A nanobody against ribosomal protein uL14

We start with a nanobody of 112 residues, modelled against uL14, a protein of the large ribosomal subunit, here from Alphaproteobacteria.

The target: MIQMQTRLNVADNTGAKNVMCIKVLGGAGRRFAVPGDVIVVSVKSALPKTKGAKVKKGAVHKALVVRSAKGLKRNDGSLIAFSENAAILLKADGEPLGTRIFGPVPKELRQGYMKVVSLAPEVY

The starting nanobody: EVQLVESGGGLVQAGGSLRLSCVASGINISRDAMAWYRQPPGNERDWVATIVGSRLFYADSVKGRFTVSRDNAKNTLYLQMNSLEPEDTATYYCWDIDNNIWGQGTLVTVSS

Structure prediction before any mutation:
Amino acid sequence: MIQMQTRLNVADNTGAKNVMCIKVLGGAGRRFAVPGDVIVVSVKSALPKTKGAKVKKGAVHKALVVRSAKGLKRNDGSLIAFSENAAILLKADGEPLGTRIFGPVPKELRQGYMKVVSLAPEVY
Amino acid sequence: EVQLVESGGGLVQAGGSLRLSCVASGINISRDAMAWYRQPPGNERDWVATIVGSRLFYADSVKGRFTVSRDNAKNTLYLQMNSLEPEDTATYYCWDIDNNIWGQGTLVTVSS
Repeated sequence: MIQMQTRLNVADNTGAKNVMCIKVLGGAGRRFAVPGDVIVVSVKSALPKTKGAKVKKGAVHKALVVRSAKGLKRNDGSLIAFSENAAILLKADGEPLGTRIFGPVPKELRQGYMKVVSLAPEVY
Repeated sequence: EVQLVESGGGLVQAGGSLRLSCVASGINISRDAMAWYRQPPGNERDWVATIVGSRLFYADSVKGRFTVSRDNAKNTLYLQMNSLEPEDTATYYCWDIDNNIWGQGTLVTVSS
């Protein structure tokens, strides 16, 4: 379950490596996020700026959840689950902050995040 | 109409203080994640501070000098800036993260 205080790996090339969820967006009282949801994160570890990082440790960003270990139940009854919780960082306009995405993303991201799907190496 | 309006910027000597305000209209910001960003002349916007509920987050460059707060009765976000340095010179922007709304900015100039 992705919720407040959940740690996520960063699946983009922004230089951020690990983030913590500090808020789940999408309405009052919402507590849990799944792949395709936007969350607010604090960067917990990142490469130094001297190694090309676009973000700083401690910074707050929007992020798109791209993988969940608990998984996602689909309309056909199947379950898609990943070995990790992962997110990518977003710019204020909702576009990816990085230029590359690492690892697979679920096809559900086609609903509103076509750029993310196009940058991912695999789509499940 | 929904908007955020920043105010309180101006010219101040190094070591001085300013308090910035961001007044929201058309939305209630009391439950939103709110942030301050700044854009130094000729540079990109940099994150300054964020408030989520009662939790406060600060860029390393401003920790101990800046304090973010809000007054829910006035629907207003504040940034108290103390011990100002010339490097703090920038246009400061208020951002409602939940609703993705930015203010117009208020200019802060810190002279040496």

Numbering runs sequentially along each chain. The nanobody lies across the target's strands, with CDR2 over Ile22, Lys23 and Val60, and CDR3 reaching Lys23, Leu25, Lys62 and Ala92. Its CDR1 touches Lys23, while its framework residues Trp47 and Trp102 rest on Val60 and Ala92 respectively.

Every structure and binding effect here is a computed estimate, plausible perhaps, but never measured. Each step makes swaps in the template, the best design so far. Swapped residues are always the nanobody's, and the residues they touch are the target's.

We begin with p.Ser54Asp + p.Arg55Gly + p.Asp98Thr. Ser54 has no steady partner, Arg55 lies against Met4 and Ile22, and Asp98 touches Leu25 and forms a salt bridge with Lys23. The combination is predicted to be severely damaging. No reliable placement emerges, perhaps because two contacting side chains go at once.

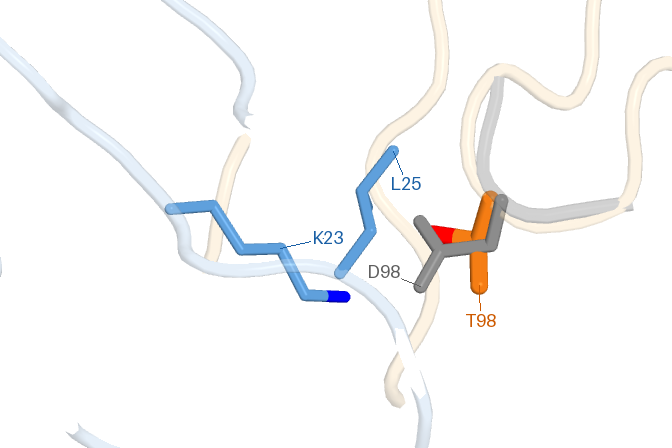
Here p.Asp98Thr is overlaid on the template's pose near Lys23 and Leu25, with the old side chain gray, the new one orange and target residues blue. These views use one predicted model apiece and draw its polar contacts as dashes; the text goes by what most predictions agree on, which may be fewer bonds.

Next comes p.Thr50Ser + p.Ile97Ala + p.Asp98Asn. Thr50 rests on Val60, Ile97 holds Lys62 through side chain and backbone, and Asp98 pairs with Lys23. These swaps are predicted to be tolerated, with no real gain, so the template stays. All three new residues only graze the target, but the nanobody shifts and its Tyr37 hydrogen-bonds to the Val60 backbone, which may compensate.

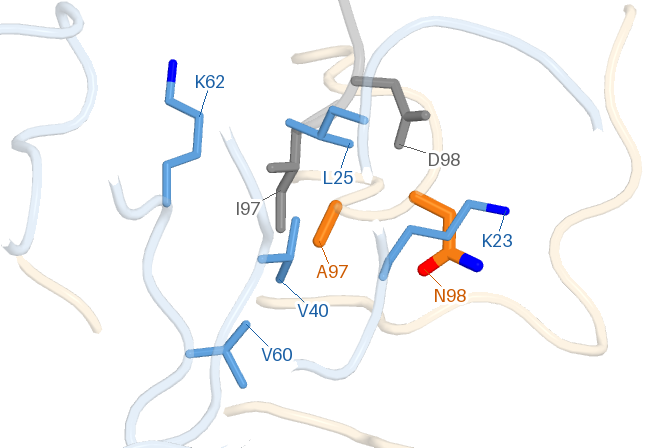
The swaps p.Ile97Ala + p.Asp98Asn are shown with Lys23, Leu25, Val40, Val60 and Lys62.

Now take p.Arg55Met alone. Besides touching Met4 and Ile22, the arginine hydrogen-bonds to the Ile22 backbone. This is predicted to be advantageous and becomes the template. Methionine keeps only the contact with Ile22. A neutral chain that retains some hydrophobic reach may suit this lysine-rich surface better than a positive one.

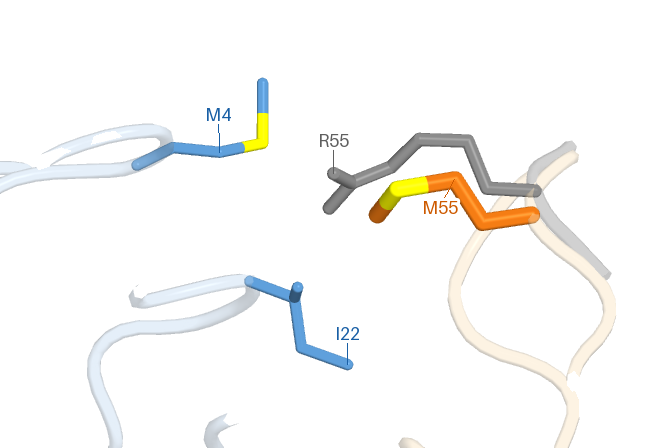
The swap p.Arg55Met is shown beside Met4 and Ile22.

With p.Val52Tyr, we enlarge a residue sitting on Ile22 and Lys23. The prediction is that this is damaging. Tyrosine keeps both partners and the nanobody even gains contacts elsewhere, so the contacts don't explain the loss.

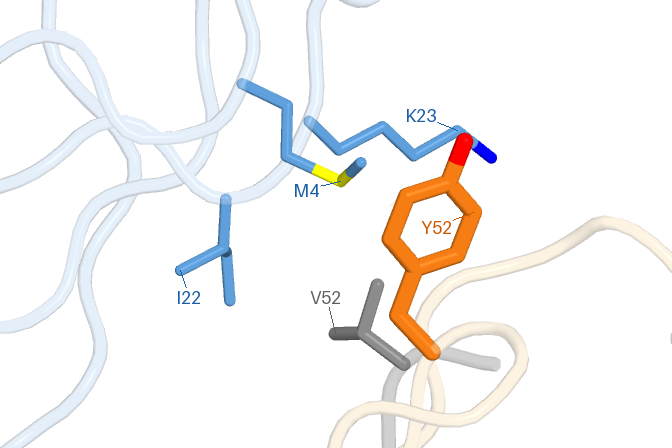
The swap p.Val52Tyr appears with Met4, Ile22 and Lys23.

Nearby, p.Phe57Trp replaces a ring that in this template covers Ile22, Ser42 and Val60. It too is predicted to be damaging. Tryptophan misses Ser42, and the nanobody's Met55 leaves Ile22, suggesting that the larger ring fits awkwardly in this setting.

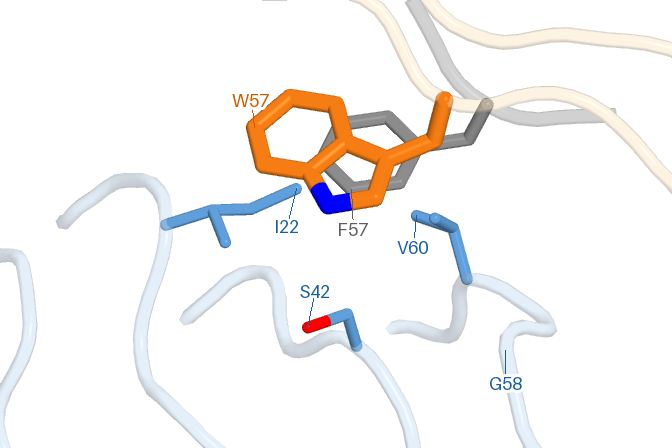
The swap p.Phe57Trp is drawn among Ile22, Ser42, Gly58 and Val60.

In CDR3, p.Asp98Tyr replaces the salt-bridge partner of Lys23. The predicted effect is severely damaging. The nanobody finds no dependable pose, presumably because a bulky neutral ring cannot do the work of a small acid.

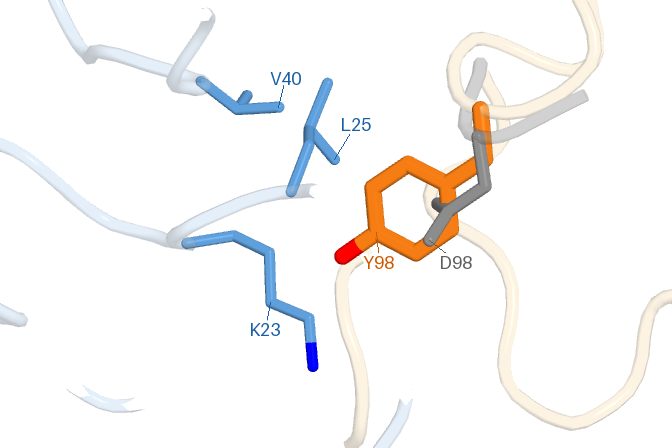
The swap p.Asp98Tyr is shown near Lys23, Leu25 and Val40.

The next step is p.Arg31Asn + p.Phe57Trp + p.Asn100Asp. Arg31 bonds through its backbone to Lys23, Phe57 covers the Ile22 and Val60 patch, and Asn100 brushes Lys62 and Ala92. Together they are predicted to be heavily damaging. Asn31 keeps the bond, and Asp100 gains a salt bridge with Lys62, while Trp57 again misses Ser42 and Met55 leaves Ile22. The new charge pair evidently does not rescue the combination.

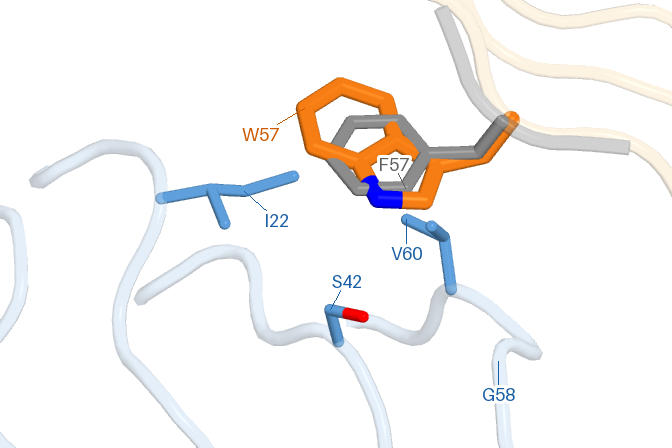
Of these swaps, p.Phe57Trp is shown with Ile22, Ser42, Gly58 and Val60.

Consider p.Thr50Tyr + p.Phe57Lys + p.Trp95Gln. Thr50 and Phe57 share Val60, while Trp95 lies against Lys62 and Ala92. This set is predicted to be severely damaging, and its placement is uncertain. Trading two aromatic rings for polar chains probably costs packing, though we cannot separate that from the added bulk at position 50.

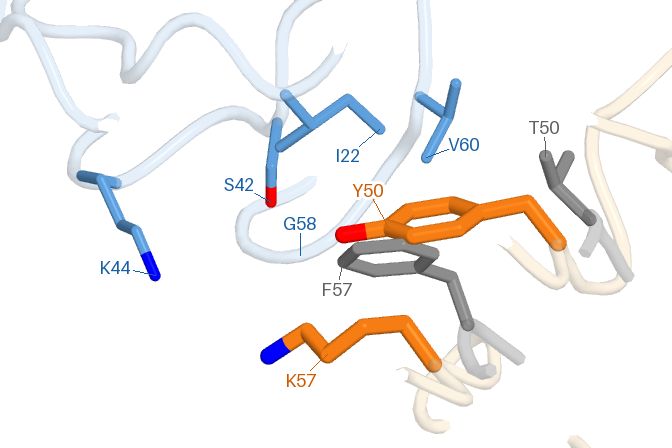
The swaps p.Thr50Tyr + p.Phe57Lys are drawn near Ile22, Ser42, Lys44 and Val60.

Then p.Asn100Ser shortens a residue in light contact with Lys62 and Ala92. It is predicted to be damaging. Serine actually gains a hydrogen bond to Lys62, so the contacts offer no explanation.

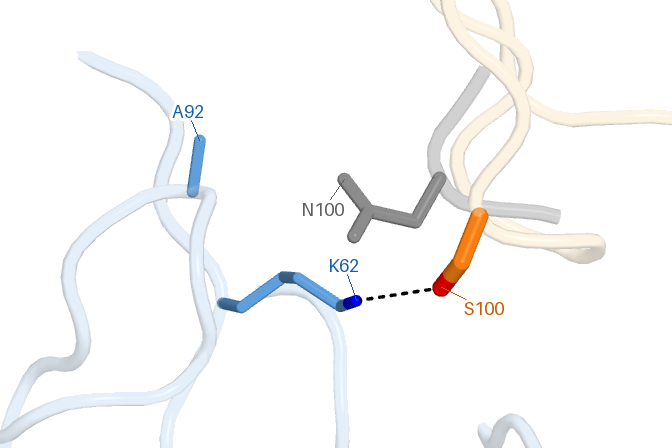
The swap p.Asn100Ser appears beside Lys62 and Ala92.

Now we have p.Ala33Pro + p.Phe57Trp + p.Ile97Met, touching all three loops. Ala33 skims Lys23, Phe57 covers Ile22, Ser42 and Val60, and Ile97 holds Lys62. The trio is predicted to be strongly advantageous and becomes the template. Pro33 sits against Lys23, Trp57 retains all three partners, and Met97 reaches Val40 while keeping the backbone bond to Lys62.

Elsewhere in the nanobody, Asp98 trades its salt bridge for hydrogen bonds to the backbone of Gly26 and Gly27. Arg31 moves from Lys23 to Ala28, and Met55 leaves Ile22. Fuller packing and a grip on the glycine loop may explain the gain. No single swap can claim it, especially as Trp57 was unfavorable alone.

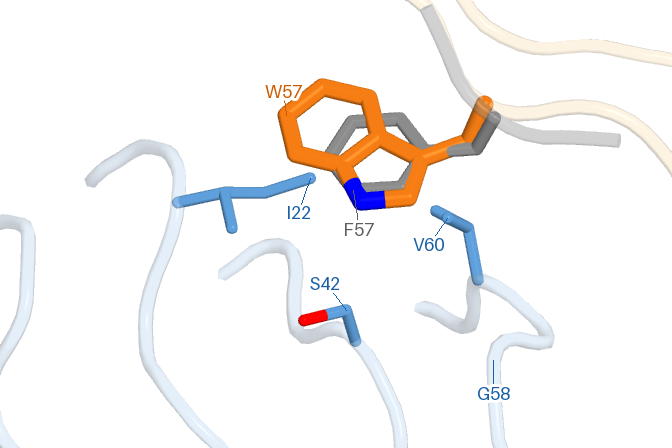
From this step, p.Phe57Trp is drawn against Ile22, Ser42, Gly58 and Val60.

On this template, p.Trp57Glu puts an acid where the ring covers Ile22, Ser42 and Val60. The swap is predicted to be severely damaging. No convincing pose remains, probably because a charged group makes a poor cover for a largely hydrophobic patch.

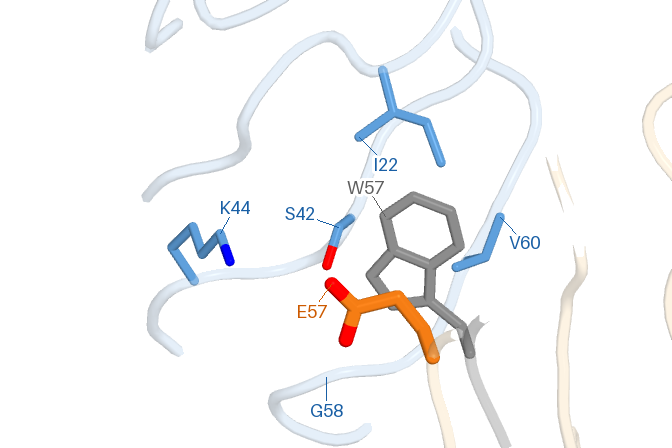
The swap p.Trp57Glu is shown near Ile22, Ser42, Lys44 and Val60.

We return to p.Val52Tyr, with valine still on Ile22 and Lys23. This time it is predicted to be tolerated, changing too little to be kept. Tyrosine holds the same partners, and the nanobody's Asp98 regains its salt bridge with Lys23. The cost of this swap apparently depends on its surroundings.

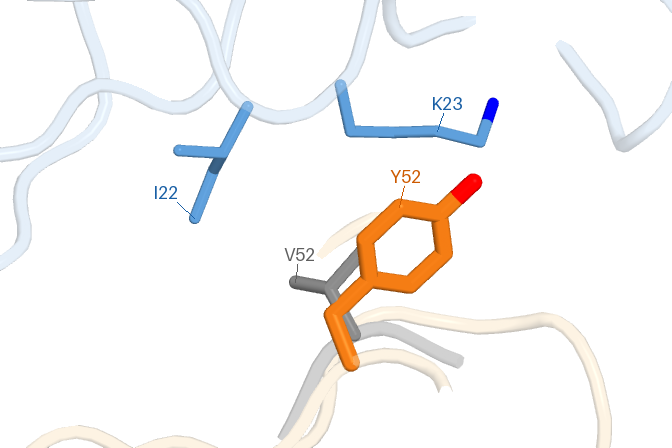
The swap p.Val52Tyr is drawn with Ile22 and Lys23.

In CDR1, p.Arg31Asn removes the side chain leaning on Ala28. The predicted effect is neutral, and the template stands. Asparagine merely grazes Lys23, suggesting that the Ala28 contact contributes little.

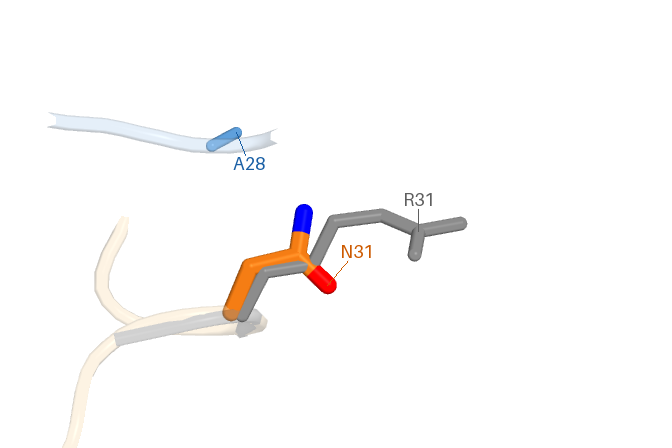
The swap p.Arg31Asn appears next to Ala28.

Next is p.Trp57Val + p.Asp98Tyr. Trp57 covers the hydrophobic patch, while Asp98 touches Leu25 and bonds to the glycine loop. The pair is predicted to be heavily damaging, with no trustworthy placement. Valine probably covers too little, and tyrosine lacks the carboxylate that accepted those bonds.

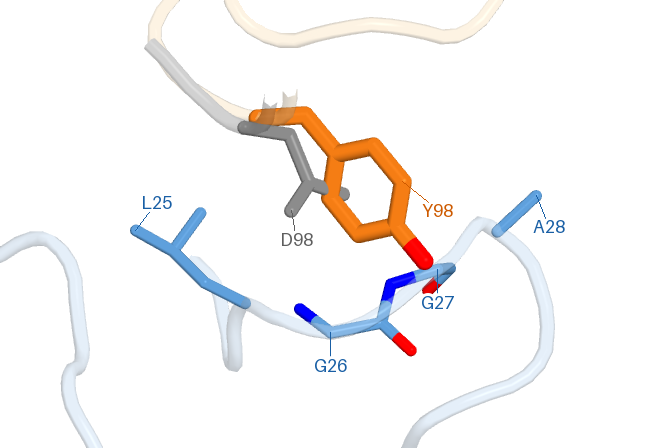
Here p.Asp98Tyr is overlaid on the template's pose beside Leu25, Gly26, Gly27 and Ala28.

With p.Val52Lys + p.Asp98Asn, we alter the contact with Ile22 and Lys23 along with the grip on the glycine loop. Again the prediction is severely damaging, and the pose is unresolved. Adding a positive charge near Lys23 while removing a negative one is a plausible cause.

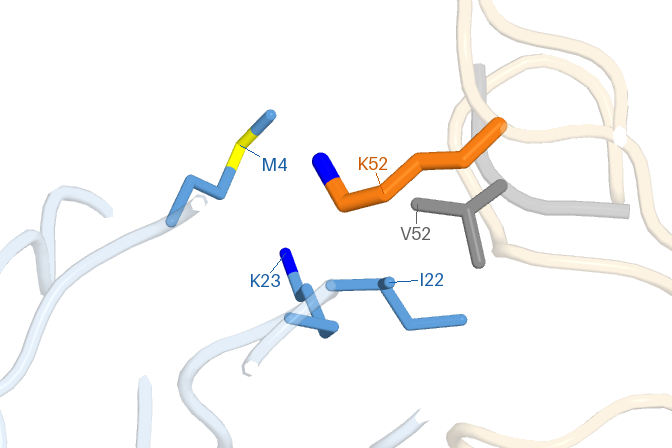
The swap p.Val52Lys is shown with Met4, Ile22 and Lys23.

The swap p.Thr50Val replaces a hydroxyl with a methyl on the residue touching Val60. It is predicted to be strongly damaging. Valine still touches Val60, so the contacts don't account for this. The hydroxyl may matter, perhaps within the nanobody itself, which would fit the earlier tolerance of a combination containing serine.

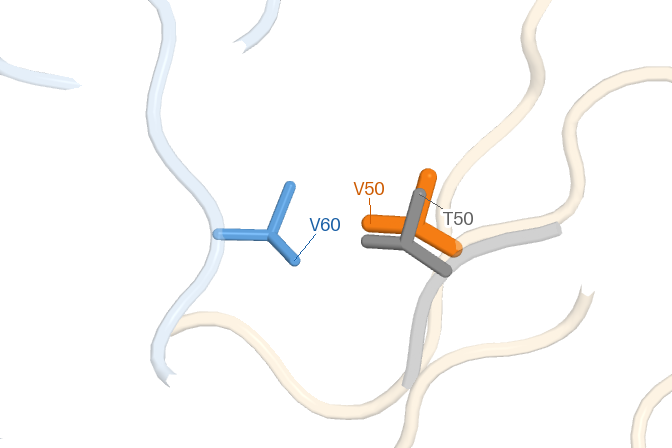
The swap p.Thr50Val is drawn beside Val60.

Then p.Thr50Asn + p.Asp98Asn puts amides at the Val60 contact and at the glycine loop. These swaps are predicted to be severely damaging, leaving no credible pose. Asparagine may fit poorly against Val60 or accept the loop's bonds more weakly than aspartate, and we cannot tell which matters.

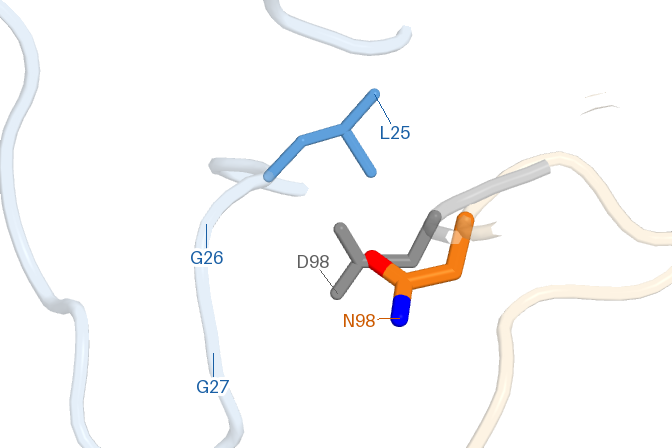
The swap p.Asp98Asn appears with Leu25, Gly26 and Gly27.

Now consider p.Trp57Met + p.Met97Gln + p.Asp98Tyr. The old residues hold, respectively, the Ile22 and Val60 patch, Val40 with Lys62, and the glycine loop. Changing all three is predicted to be heavily damaging. The nanobody adopts a different pose, with Met57 on Ile22 and Ser42, Gln97 on Ala59 and Val60, and Tyr98 without a steady partner. These contacts seem a poor substitute for the original anchors.

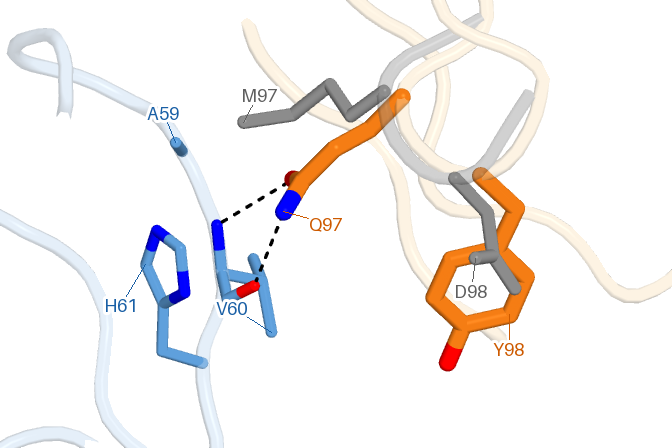
The swaps p.Met97Gln + p.Asp98Tyr are shown near Ala59, Val60 and His61, with the template overlaid on the new pose.

In p.Leu56Val + p.Asn99Arg, neither old residue has a steady target contact. The pair is predicted to be advantageous and becomes the template. Neither new residue has one either, so any benefit is presumably indirect, perhaps through the shape of the loops.

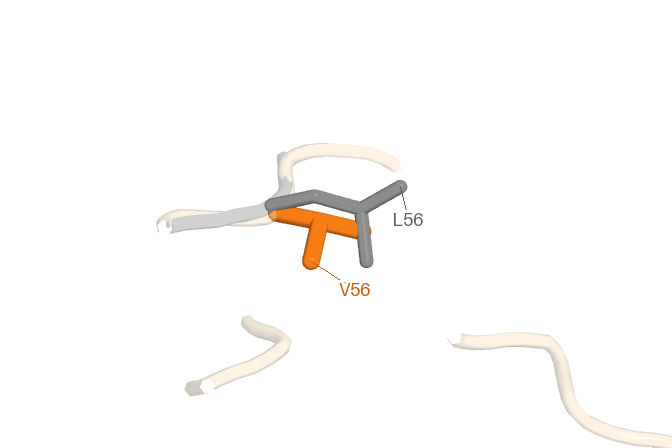
The swap p.Leu56Val is shown with no target residue close enough to draw.

That template is the best design overall, predicted to be strongly advantageous over the start and modelled with a confident interface. It carries p.Ala33Pro + p.Arg55Met + p.Leu56Val + p.Phe57Trp + p.Ile97Met + p.Asn99Arg.

Its sequence: EVQLVESGGGLVQAGGSLRLSCVASGINISRDPMAWYRQPPGNERDWVATIVGSMVWYADSVKGRFTVSRDNAKNTLYLQMNSLEPEDTATYYCWDMDRNIWGQGTLVTVSS

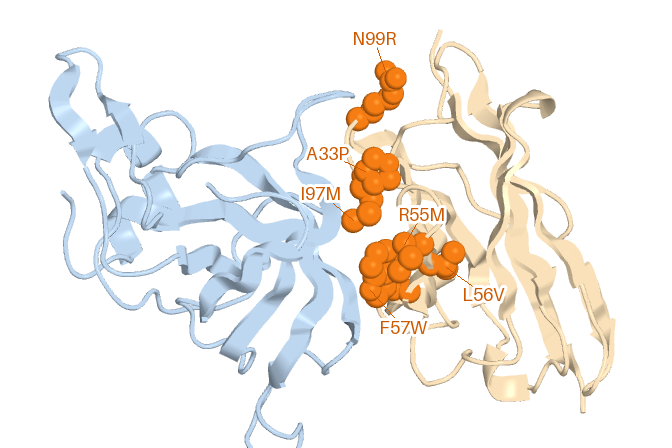
The whole complex shows the target in pale blue, the nanobody in pale orange, and side chains differing from the start as orange spheres.

So what does this target want? The predictions favor an aromatic residue at nanobody position 57 over the target's Ile22 and Val60, with threonine at 50 and valine at 52 alongside. They favor aspartate at 98, facing Lys23 or the glycine loop, and neutral methionine over arginine at 55. Pro33 against Lys23 and Met97 across Val40 and Lys62 are favored as a package with Trp57. The nanobody's Trp47, Trp95 and Trp102 complete the modelled interface, though none is tested alone.

The predictions argue against a charge at 57, tyrosine at 98, valine at 50 and, less directly, lysine at 52. They also caution that an extra hydrogen bond or salt bridge need not improve a design, and that a swap's value can change with the template.